Biochemist: One tryptophan stands out in the site at hand, which lies on the spore coat protein U domain-containing protein. It sits in a strand, with strands and glycine-rich loops around it, and a 65-residue minibinder is docked there. Here are the two chains.

Target sequence: MNKMTQTALAALVLGACSTAIYAGDEDRGGQPSGPSGCSVDCEGKIDIELKVDPHCELQVLTPKIVLEDKAGGDTKNGSFKVGANATYKIELSTANNSNLKMGANSIPITIKTTRGGTVIPMGVTPNQPYLLGGWTAYNVEVKSPEVGVTKPVGTYTEQYRIKVSF

Starting binder sequence: MKIYIEREIIDGEDYILIHALDDVSMKDLKKLFKFAEKISKAEGTDNVDIQLKDGIENKDAVELN

Predicted complex (target, then binder):
């Protein structure tokens, strides 16, 4: 057989001789010998590790909300969903402080974001619970006032921004 | 649309989970949010979540005899 087989036998001797050190002069009794210094079983371990990092996904279900100039104003809804494997933060913001803009002209709107029965305010909201394999839905309600003849003709825009992080 | 409702403890709090079992339209999703609001009021809890399937709803792409 090859040297490697003999090396394996030598390794067995090393493993089996965990107490070989007290040979020689250990009849003097003073050494840390005997049962307390030697095990009657041989064991080993291999540590196995897998690291799972935080992951989140965001999907905007309504990429555009189109409001209409109606008597009494208008209300429209959009949504997005979040999948995550850890508790996350959500940051909500707007480009124009909740104003539809066309140049120097502005139309104030209200934006209300909810998750189930919970209102999610503008800014950073931590401690968003997650469900493994689940996608949690968020509702975005946008309300505009009646405009009529109070604003120049044209297209007024705003941008609602969502950031999910840990 | 088909839904499934369960209670679950998440981070030490009781939750009511509304699972949409099929892909949902935006119209159906609005109904789900209204339904969640009604449950929230009736149960006295804000911990009422809507759980959707992965992906965006497809049109009538599936046909079976």
């Amino acid at each position: 057989m090859n040297k490697m087989t003999q090396t394996a036998l030598a390794a067995l001797v090393l493993g089996a001789c965990s107490t070989a050190i007290y040979a020689g002069d250990e009849d003097r009794g003073g050494q840390p010998s005997g049962p307390s210094g030697c095990s009657v079983d041989c064991e080993g371990k291999i540590d196995i590790e897998l690291k799972v990092d935080p992951h989140c996904e965001l999907q905007v279900l309504t990429p555009k909300i189109v409001l209409e100039d109606k008597a009494g104003g208008d209300t429209k809804n959009g949504s997005f969903k979040v999948g995550a494997n850890a508790t996350y933060k959500i940051e909500l913001s707007t480009a124009n402080n909740s104003n539809l803009k066309m140049g120097a002209n502005s139309i104030p709107i209200t934006i209300k974001t909810t998750r189930g029965g919970t209102v999610i305010p503008m800014g950073v909201t931590p401690n968003q619970p997650y469900l493994l394999g689940g996608w949690t839905a968020y509702n975005v309600e946008v309300k505009s006032p009646e405009v009529g003849v109070t604003k120049p003709v044209g297209t007024y825009t705003e941008q609602y921004r969502i950031k999910v992080s840990f | 649309m088909k839904i499934y409702i369960e209670r679950e403890i998440i981070d030490g709090e009781d939750y009511i989970l509304i699972h949409a079992l099929d892909d949902v339209s935006m119209k159906d999703l609005k109904k789900l949010f209204k339904f969640a609001e009604k449950i929230s009021k009736a149960e006295g809890t804000d911990n009422v979540d809507i759980q959707l399937k992965d992906g965006i709803e497809n049109k009538d792409a599936v046909e079976l005899n």

Structural biologist: A caution first: the structures and the outcomes alike come from a computer model, not from measurement, and real binding may differ. In the starting model that tryptophan, the target's W135, pairs backbone to backbone with the binder's L52. Binder strand 3 runs along there, with I50 pairing with the target's A137. Binder helix 1 covers the target's G78, S79 and N139, while Y15 and L17 on strand 2 meet P129 and L131. D49 forms a salt bridge with R115.

Biochemist: Take that design as the reference. Characterise the binding outcome of R7K, on binder strand 1.

Structural biologist: Unchanged binding, by prediction; the reference stays. Neither R7 nor K7 holds a lasting contact with the target, and the positive charge is kept. That probably explains the flat result.

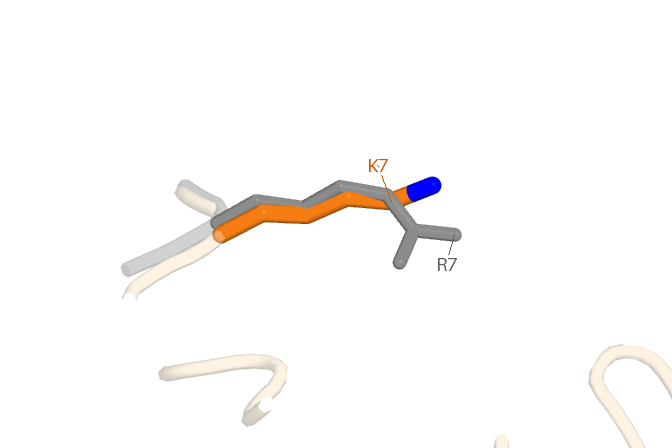
Close-up of R7K, with the old side chain gray and the new one orange; target residues are blue in these views, but none is close enough to be drawn here. Throughout, dashed lines are the polar contacts of just the one model drawn; the description keeps to bonds found in a majority of the models.

Biochemist: Is binding lost with the double mutant E8D, on strand 1, and M26P, on helix 1?

Structural biologist: No, it is predicted to be preserved, at about the reference's level, so neither substitution is carried forward. E8 only grazes the target's L131, and M26 rests against G78 and S79. The mutant's modelled pose is too uncertain to read new contacts. Proline usually disturbs a helix, so the flat result is a surprise that the contacts don't explain.

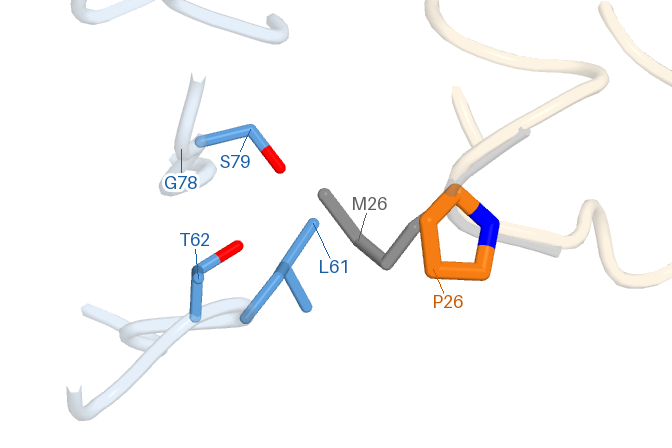
Close-up of M26P, with the target's L61, T62, G78 and S79 drawn.

Biochemist: Label the K30Y plus L52R mutant as gain, loss or neutral. K30 is on helix 1, L52 on strand 3.

Structural biologist: Loss, according to the model, and the reference stands. L52 lies against the target's K81 and A137 as well as pairing with W135; K30 merely brushes N77. The new pose is unreliable, but a likely reason is charge: R52 would bring a positive group towards the positive K81. The pairing of edits leaves K30Y's share unknown.

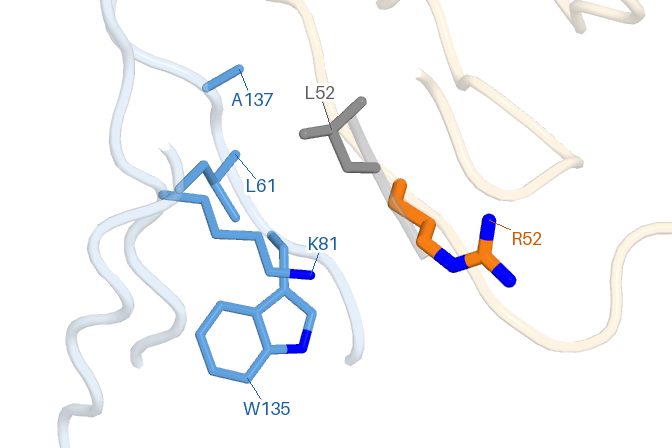
Close-up of L52R, laid onto the earlier design's pose, with the target's L61, K81, W135 and A137 drawn.

Biochemist: If you tried D49K on strand 3, what outcome would you anticipate?

Structural biologist: Essentially no change is expected, and D49 stays in the reference. That is notable, because D49 has a salt bridge with the target's R115, and lysine reverses the charge. The mutant's pose can't be trusted in detail. The inference is that this salt bridge contributes little to predicted binding.

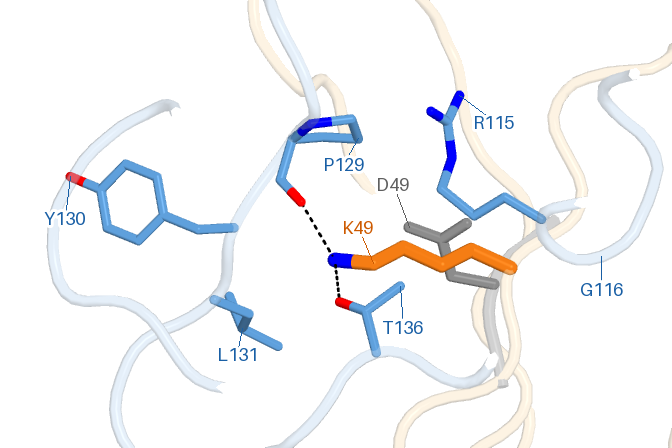
Close-up of D49K, with the target's R115, G116, P129, Y130, L131 and T136 drawn.

Biochemist: Would D46S, in a loop, together with L52K hurt the binder's grip on the target?

Structural biologist: Yes, weaker binding is predicted, and the reference is kept. D46 touches the target's G117, and its backbone hydrogen-bonds to T118. L52 has the contacts with K81, A137 and W135 described above. No dependable pose shows what replaces them. K52 would again set positive charge near K81, a plausible cause, though D46S could share the blame.

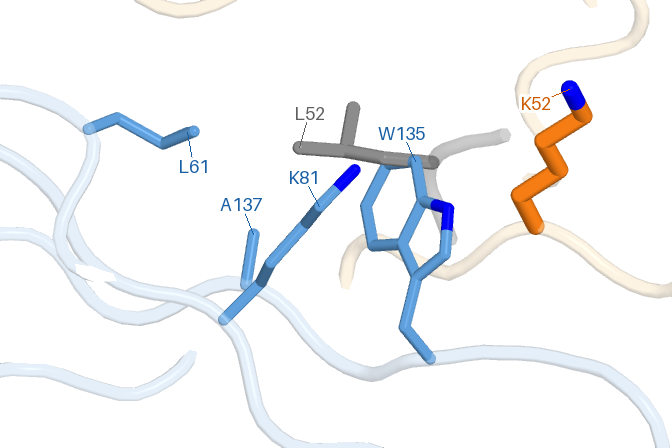
Close-up of L52K, with the target's L61, K81, W135 and A137 drawn.

Biochemist: Does I50Y, on strand 3, combined with D54N, in the loop after it, leave binding unchanged?

Structural biologist: No, binding is predicted to go down, and neither substitution is kept. I50 lies on the target's A137 and pairs with its backbone; D54 touches W135. The mutant's contacts can't be read with confidence. Tyrosine is much bulkier than isoleucine and may fit poorly there, but the two changes aren't separated.

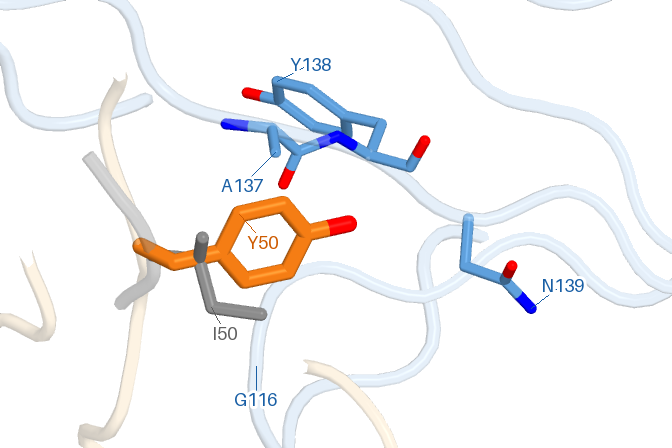
Close-up of I50Y, laid onto the earlier design's pose, with the target's G116, A137, Y138 and N139 drawn.

Biochemist: Characterise the binding outcome of L29A, on helix 1, with K53E, on strand 3.

Structural biologist: Impaired binding, in the model's estimate, so the reference holds. L29 makes light contact with the target's L61, S79 and A137, and K53 hydrogen-bonds to K81 through its backbone. The new pose is uncertain. Alanine's smaller side chain probably gives up some of that nonpolar contact, but K53E may matter too.

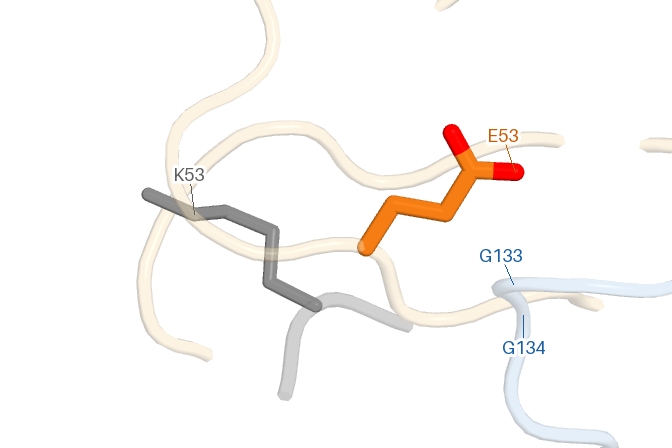
Close-up of K53E, with the target's G133 and G134 drawn.

Biochemist: Is binding lost with M26Q plus F33Q, both on helix 1?

Structural biologist: No, a gain is predicted, and both glutamines join the reference. M26 and F33 rested on the target's G78 and S79, and on A137, Y138 and N139. Now the Q26 side chain hydrogen-bonds to T62, S79 and the backbone of N77, while Q33 does so with T114 and the backbone of G116. The likely reason is that polar side chains suit these polar partners. The two aren't tested apart.

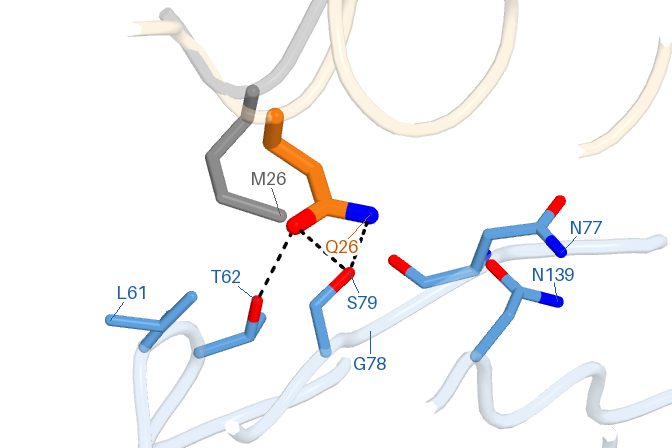
Close-up of M26Q, with the target's L61, T62, N77, G78, S79 and N139 drawn.

Biochemist: Label D49L as gain, loss or neutral against that new reference.

Structural biologist: Gain, as computed, and L49 is carried forward. The salt bridge with the target's R115 goes, but L49 lies against both R115 and P129. A nonpolar side chain probably suits the proline better than aspartate did. Elsewhere I10 now reaches L131 and D22 forms a salt bridge with K81, though Q51 loses its hydrogen bond to the backbone of W135.

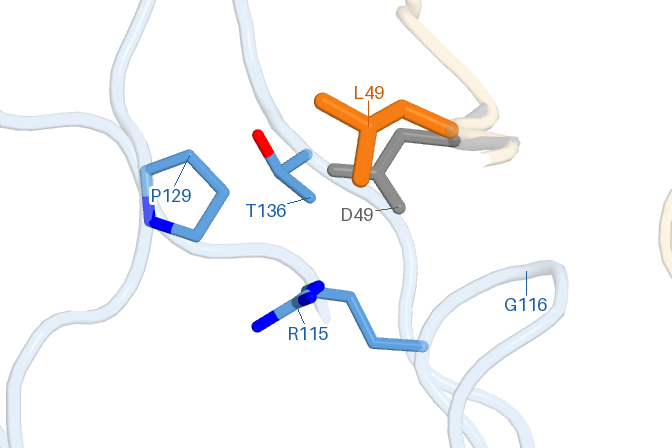
Close-up of D49L, with the target's R115, G116, P129 and T136 drawn.

Biochemist: If you tried L29F on helix 1, what would you anticipate?

Structural biologist: A decline is predicted, so L29 stays. Yet F29 touches more of the target: S79, A137, Y138 and N139, where L29 lightly met L61 and S79. The contact list doesn't explain the loss. Perhaps the larger ring costs more in fit than it earns in contact.

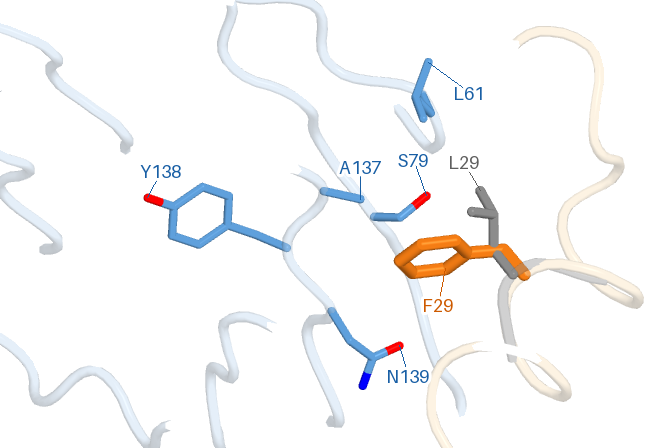
Close-up of L29F, with the target's L61, S79, A137, Y138 and N139 drawn.

Biochemist: Would Q33F, on helix 1, and Q51L, on strand 3, hurt the grip on the target?

Structural biologist: Yes, binding is predicted to be much weaker, and both glutamines remain. F33 returns to the target's A137, Y138 and N139 but gives up the hydrogen bonds to T114 and the backbone of G116. L51 still touches L131 and T136, without the hydrogen bond to T136. Phenylalanine and leucine side chains can't form such bonds, the probable reason for the drop. How much each substitution costs is not shown.

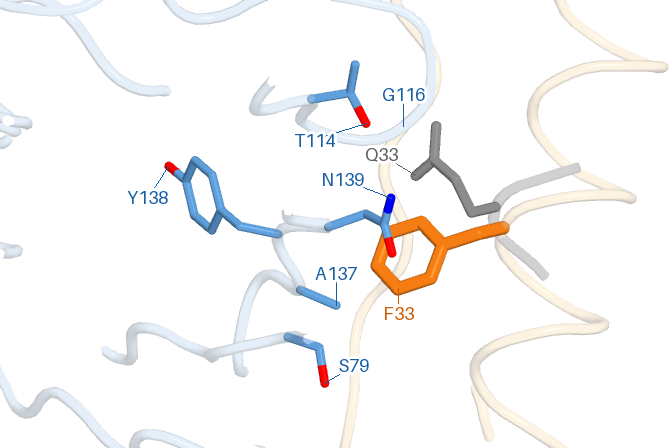
Close-up of Q33F, with the target's S79, T114, G116, A137, Y138 and N139 drawn.

Biochemist: Does I10A, on strand 1, with Q26N, on helix 1, leave binding unchanged?

Structural biologist: No, it is expected to go down, and the reference is unaltered. A10 no longer reaches the target's L131. N26 only skims L61, T62 and S79, without Q26's hydrogen bonds. Both new side chains are shorter, so lost reach is the natural inference, though the damage can't be divided between them.

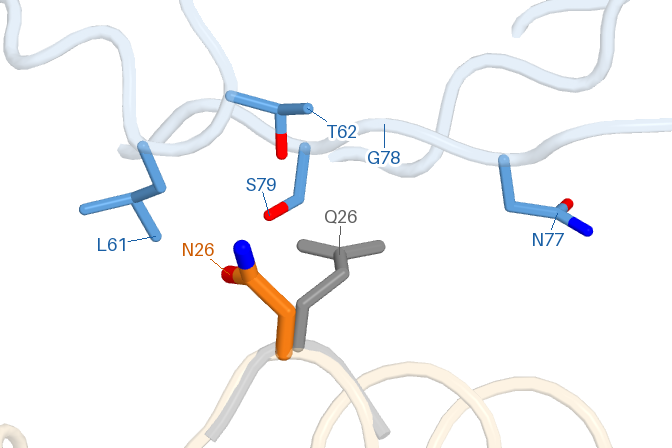
Close-up of Q26N, with the target's L61, T62, N77, G78 and S79 drawn.

Biochemist: Characterise the binding outcome of Y15F, on strand 2, with L29I, on helix 1.

Structural biologist: Severely impaired binding, by prediction; neither is adopted. F15 still lies against the target's P129 and I29 touches S79, so the local contacts don't account for so large a fall. The salt bridge from D22 to K81 does disappear, as does D46's contact with G117. Y15 also loses its hydroxyl, but whether that matters is unresolved.

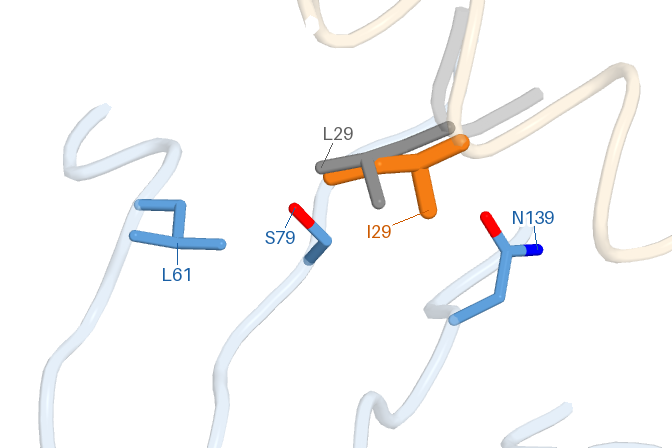
Close-up of L29I, with the target's L61, S79 and N139 drawn.

Biochemist: Is binding lost with H19L, on strand 2, plus D22N, in the loop before helix 1?

Structural biologist: No, it is predicted to be gained, and both substitutions enter the reference. Position 19 has no lasting target contact before or after. At position 22, a salt bridge with the target's K81 gives way to a hydrogen bond. Asparagine is uncharged but still polar, so it can keep a link to the lysine. That doesn't prove it is the source of the gain, since H19L came with it.

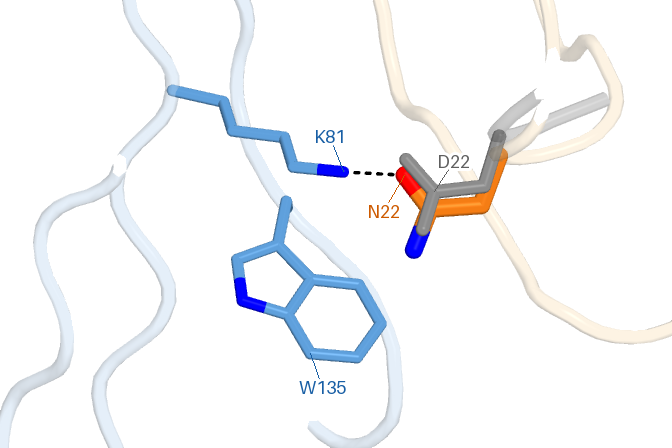
Close-up of D22N, with the target's K81 and W135 drawn.

Biochemist: Label L17R, on strand 2, with L49F, on strand 3, as gain, loss or neutral.

Structural biologist: Loss, in the prediction, and both leucines stay. R17 has no steady hold on the target, where L17 met L131. F49 keeps P129 but drops R115. I10 and Y15 also come away from P129, and I10 from L131. A charged arginine is a poor match for the nonpolar L131, which may explain part of this; L49F's share is open.

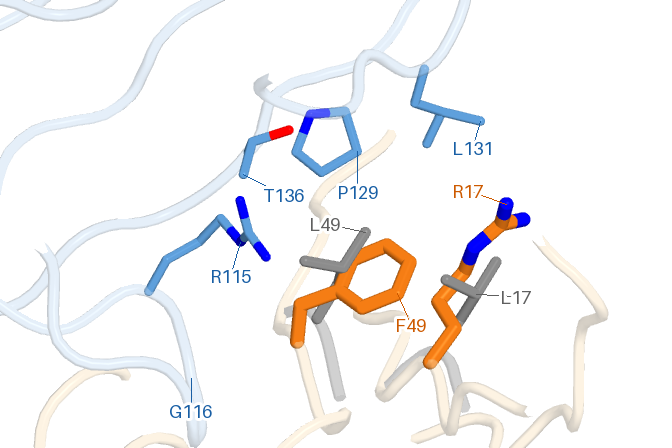
Close-up of L49F and L17R, with the target's R115, G116, P129, L131 and T136 drawn.

Biochemist: If you tried Y15I, on strand 2, with N22D, in the loop, what would you anticipate?

Structural biologist: A large decline is predicted, so Y15 and N22 are retained. I15 loses the target's P129, and D22 makes no lasting contact with K81. I10 and L17 also leave L131. Isoleucine lacks tyrosine's broad ring, a likely reason for the lost proline contact. Returning to D22 may add to the harm, but the pair can't settle it.

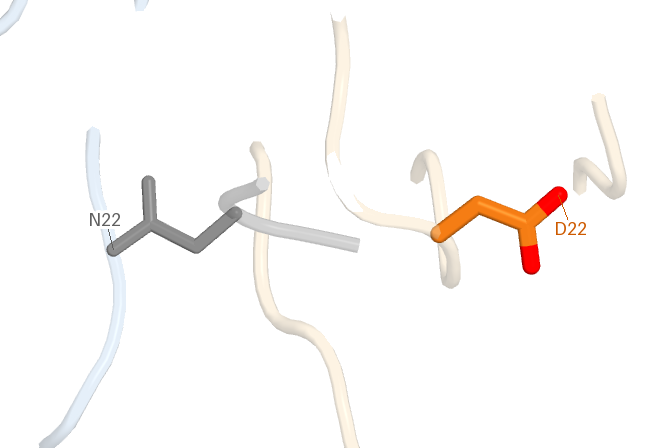
Close-up of N22D, with the old binder laid onto the new pose and no target residue close enough to be drawn.

Biochemist: Would D11Y, in a loop, with A36L, on helix 1, hurt the binder's grip?

Structural biologist: Yes, it is predicted to weaken binding greatly, and the reference is kept. Locally things look good: Y11 hydrogen-bonds to the target's T87 and touches N127, and L36 still meets G116. But Y15 loses P129, and Q33 loses its hydrogen bonds to T114 and the backbone of G116. Both new side chains are larger, so they may shift the binder from its better fit.

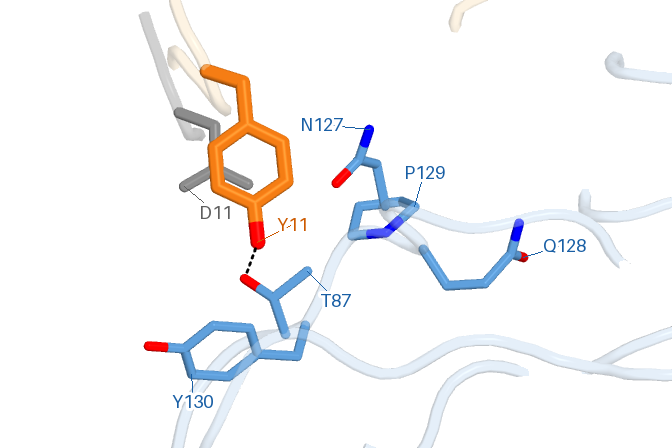
Close-up of D11Y, with the target's T87, N127, Q128, P129 and Y130 drawn.

Biochemist: Does Q26H with K30Q, both on helix 1, leave binding unchanged?

Structural biologist: No, it is predicted to go up, and both are carried forward. Q26 hydrogen-bonded to the target's T62 and S79 and touched G78. H26 hydrogen-bonds to S79 and the backbone of N77, and lies against T62, N77 and G78. Histidine offers both a ring surface and polar groups, which plausibly suits this patch. Position 30 only brushes N77 either way, and its contribution isn't isolated.

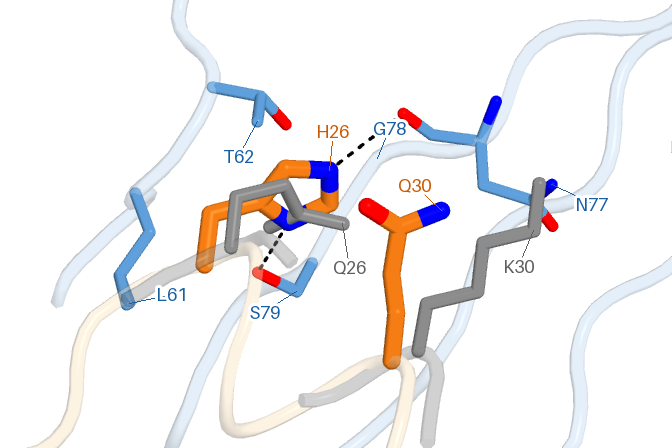
Close-up of Q26H and K30Q, with the target's L61, T62, N77, G78 and S79 drawn.

Biochemist: Characterise the binding outcome of L29F with Q33Y, again on helix 1.

Structural biologist: Strongly impaired binding, the model suggests, and neither is taken up. F29 spreads over the target's S79, A137, Y138 and N139. Y33 keeps only N139, losing the hydrogen bonds to T114 and the backbone of G116. H26 also lets go of N77, G78 and S79. Two bulkier rings may push the helix out of place.

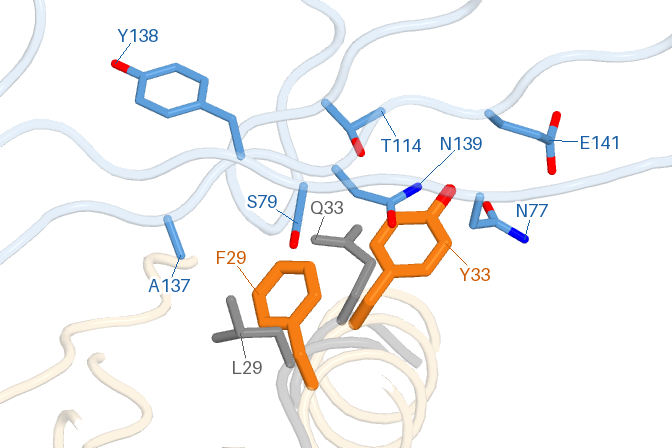
Close-up of L29F and Q33Y, with the target's N77, S79, T114, A137, Y138, N139 and E141 drawn.

Biochemist: So which design is best overall?

Structural biologist: The reference that came out of Q26H and K30Q. Against the start it carries H19L, D22N, M26H, K30Q, F33Q and D49L, and its predicted binding is far better.

Best binder sequence: MKIYIEREIIDGEDYILILALNDVSHKDLQKLQKFAEKISKAEGTDNVLIQLKDGIENKDAVELN

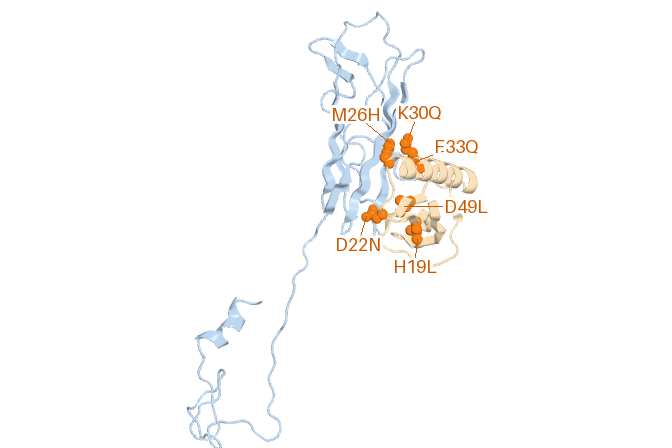
The whole final complex, with the target pale blue, the binder pale orange and the side chains that differ from the start shown as orange spheres.

Biochemist: What does this target want from a binder?

Structural biologist: The predictions favor a nonpolar group for the target's P129 and L131: I10, Y15, L17 and L49. Keep tyrosine at 15, since both replacements came with large predicted losses, though always beside another change. At 49, leucine is the clearest single gain; losing the salt bridge to R115 did no harm.

On helix 1, position 33 wants glutamine, for T114 and the backbone of G116. Phenylalanine and tyrosine both lost those bonds, in paired mutants. Position 26 wants a polar side chain with enough reach for N77 and S79: histidine or glutamine rather than the shorter asparagine. Leave L29 alone. Phenylalanine fared worse there by itself, and alanine and isoleucine did so in pairs.

On strand 3, keep I50 and L52, which pair with the backbones of A137 and W135. Avoid positive charge at 52, near K81; arginine and lysine both accompanied losses. Asparagine at 22 looks favorable for K81, though it was never tested alone.

Finally, don't count contacts as success. L29F and D11Y each touched more of the target, yet their mutants were predicted to bind worse.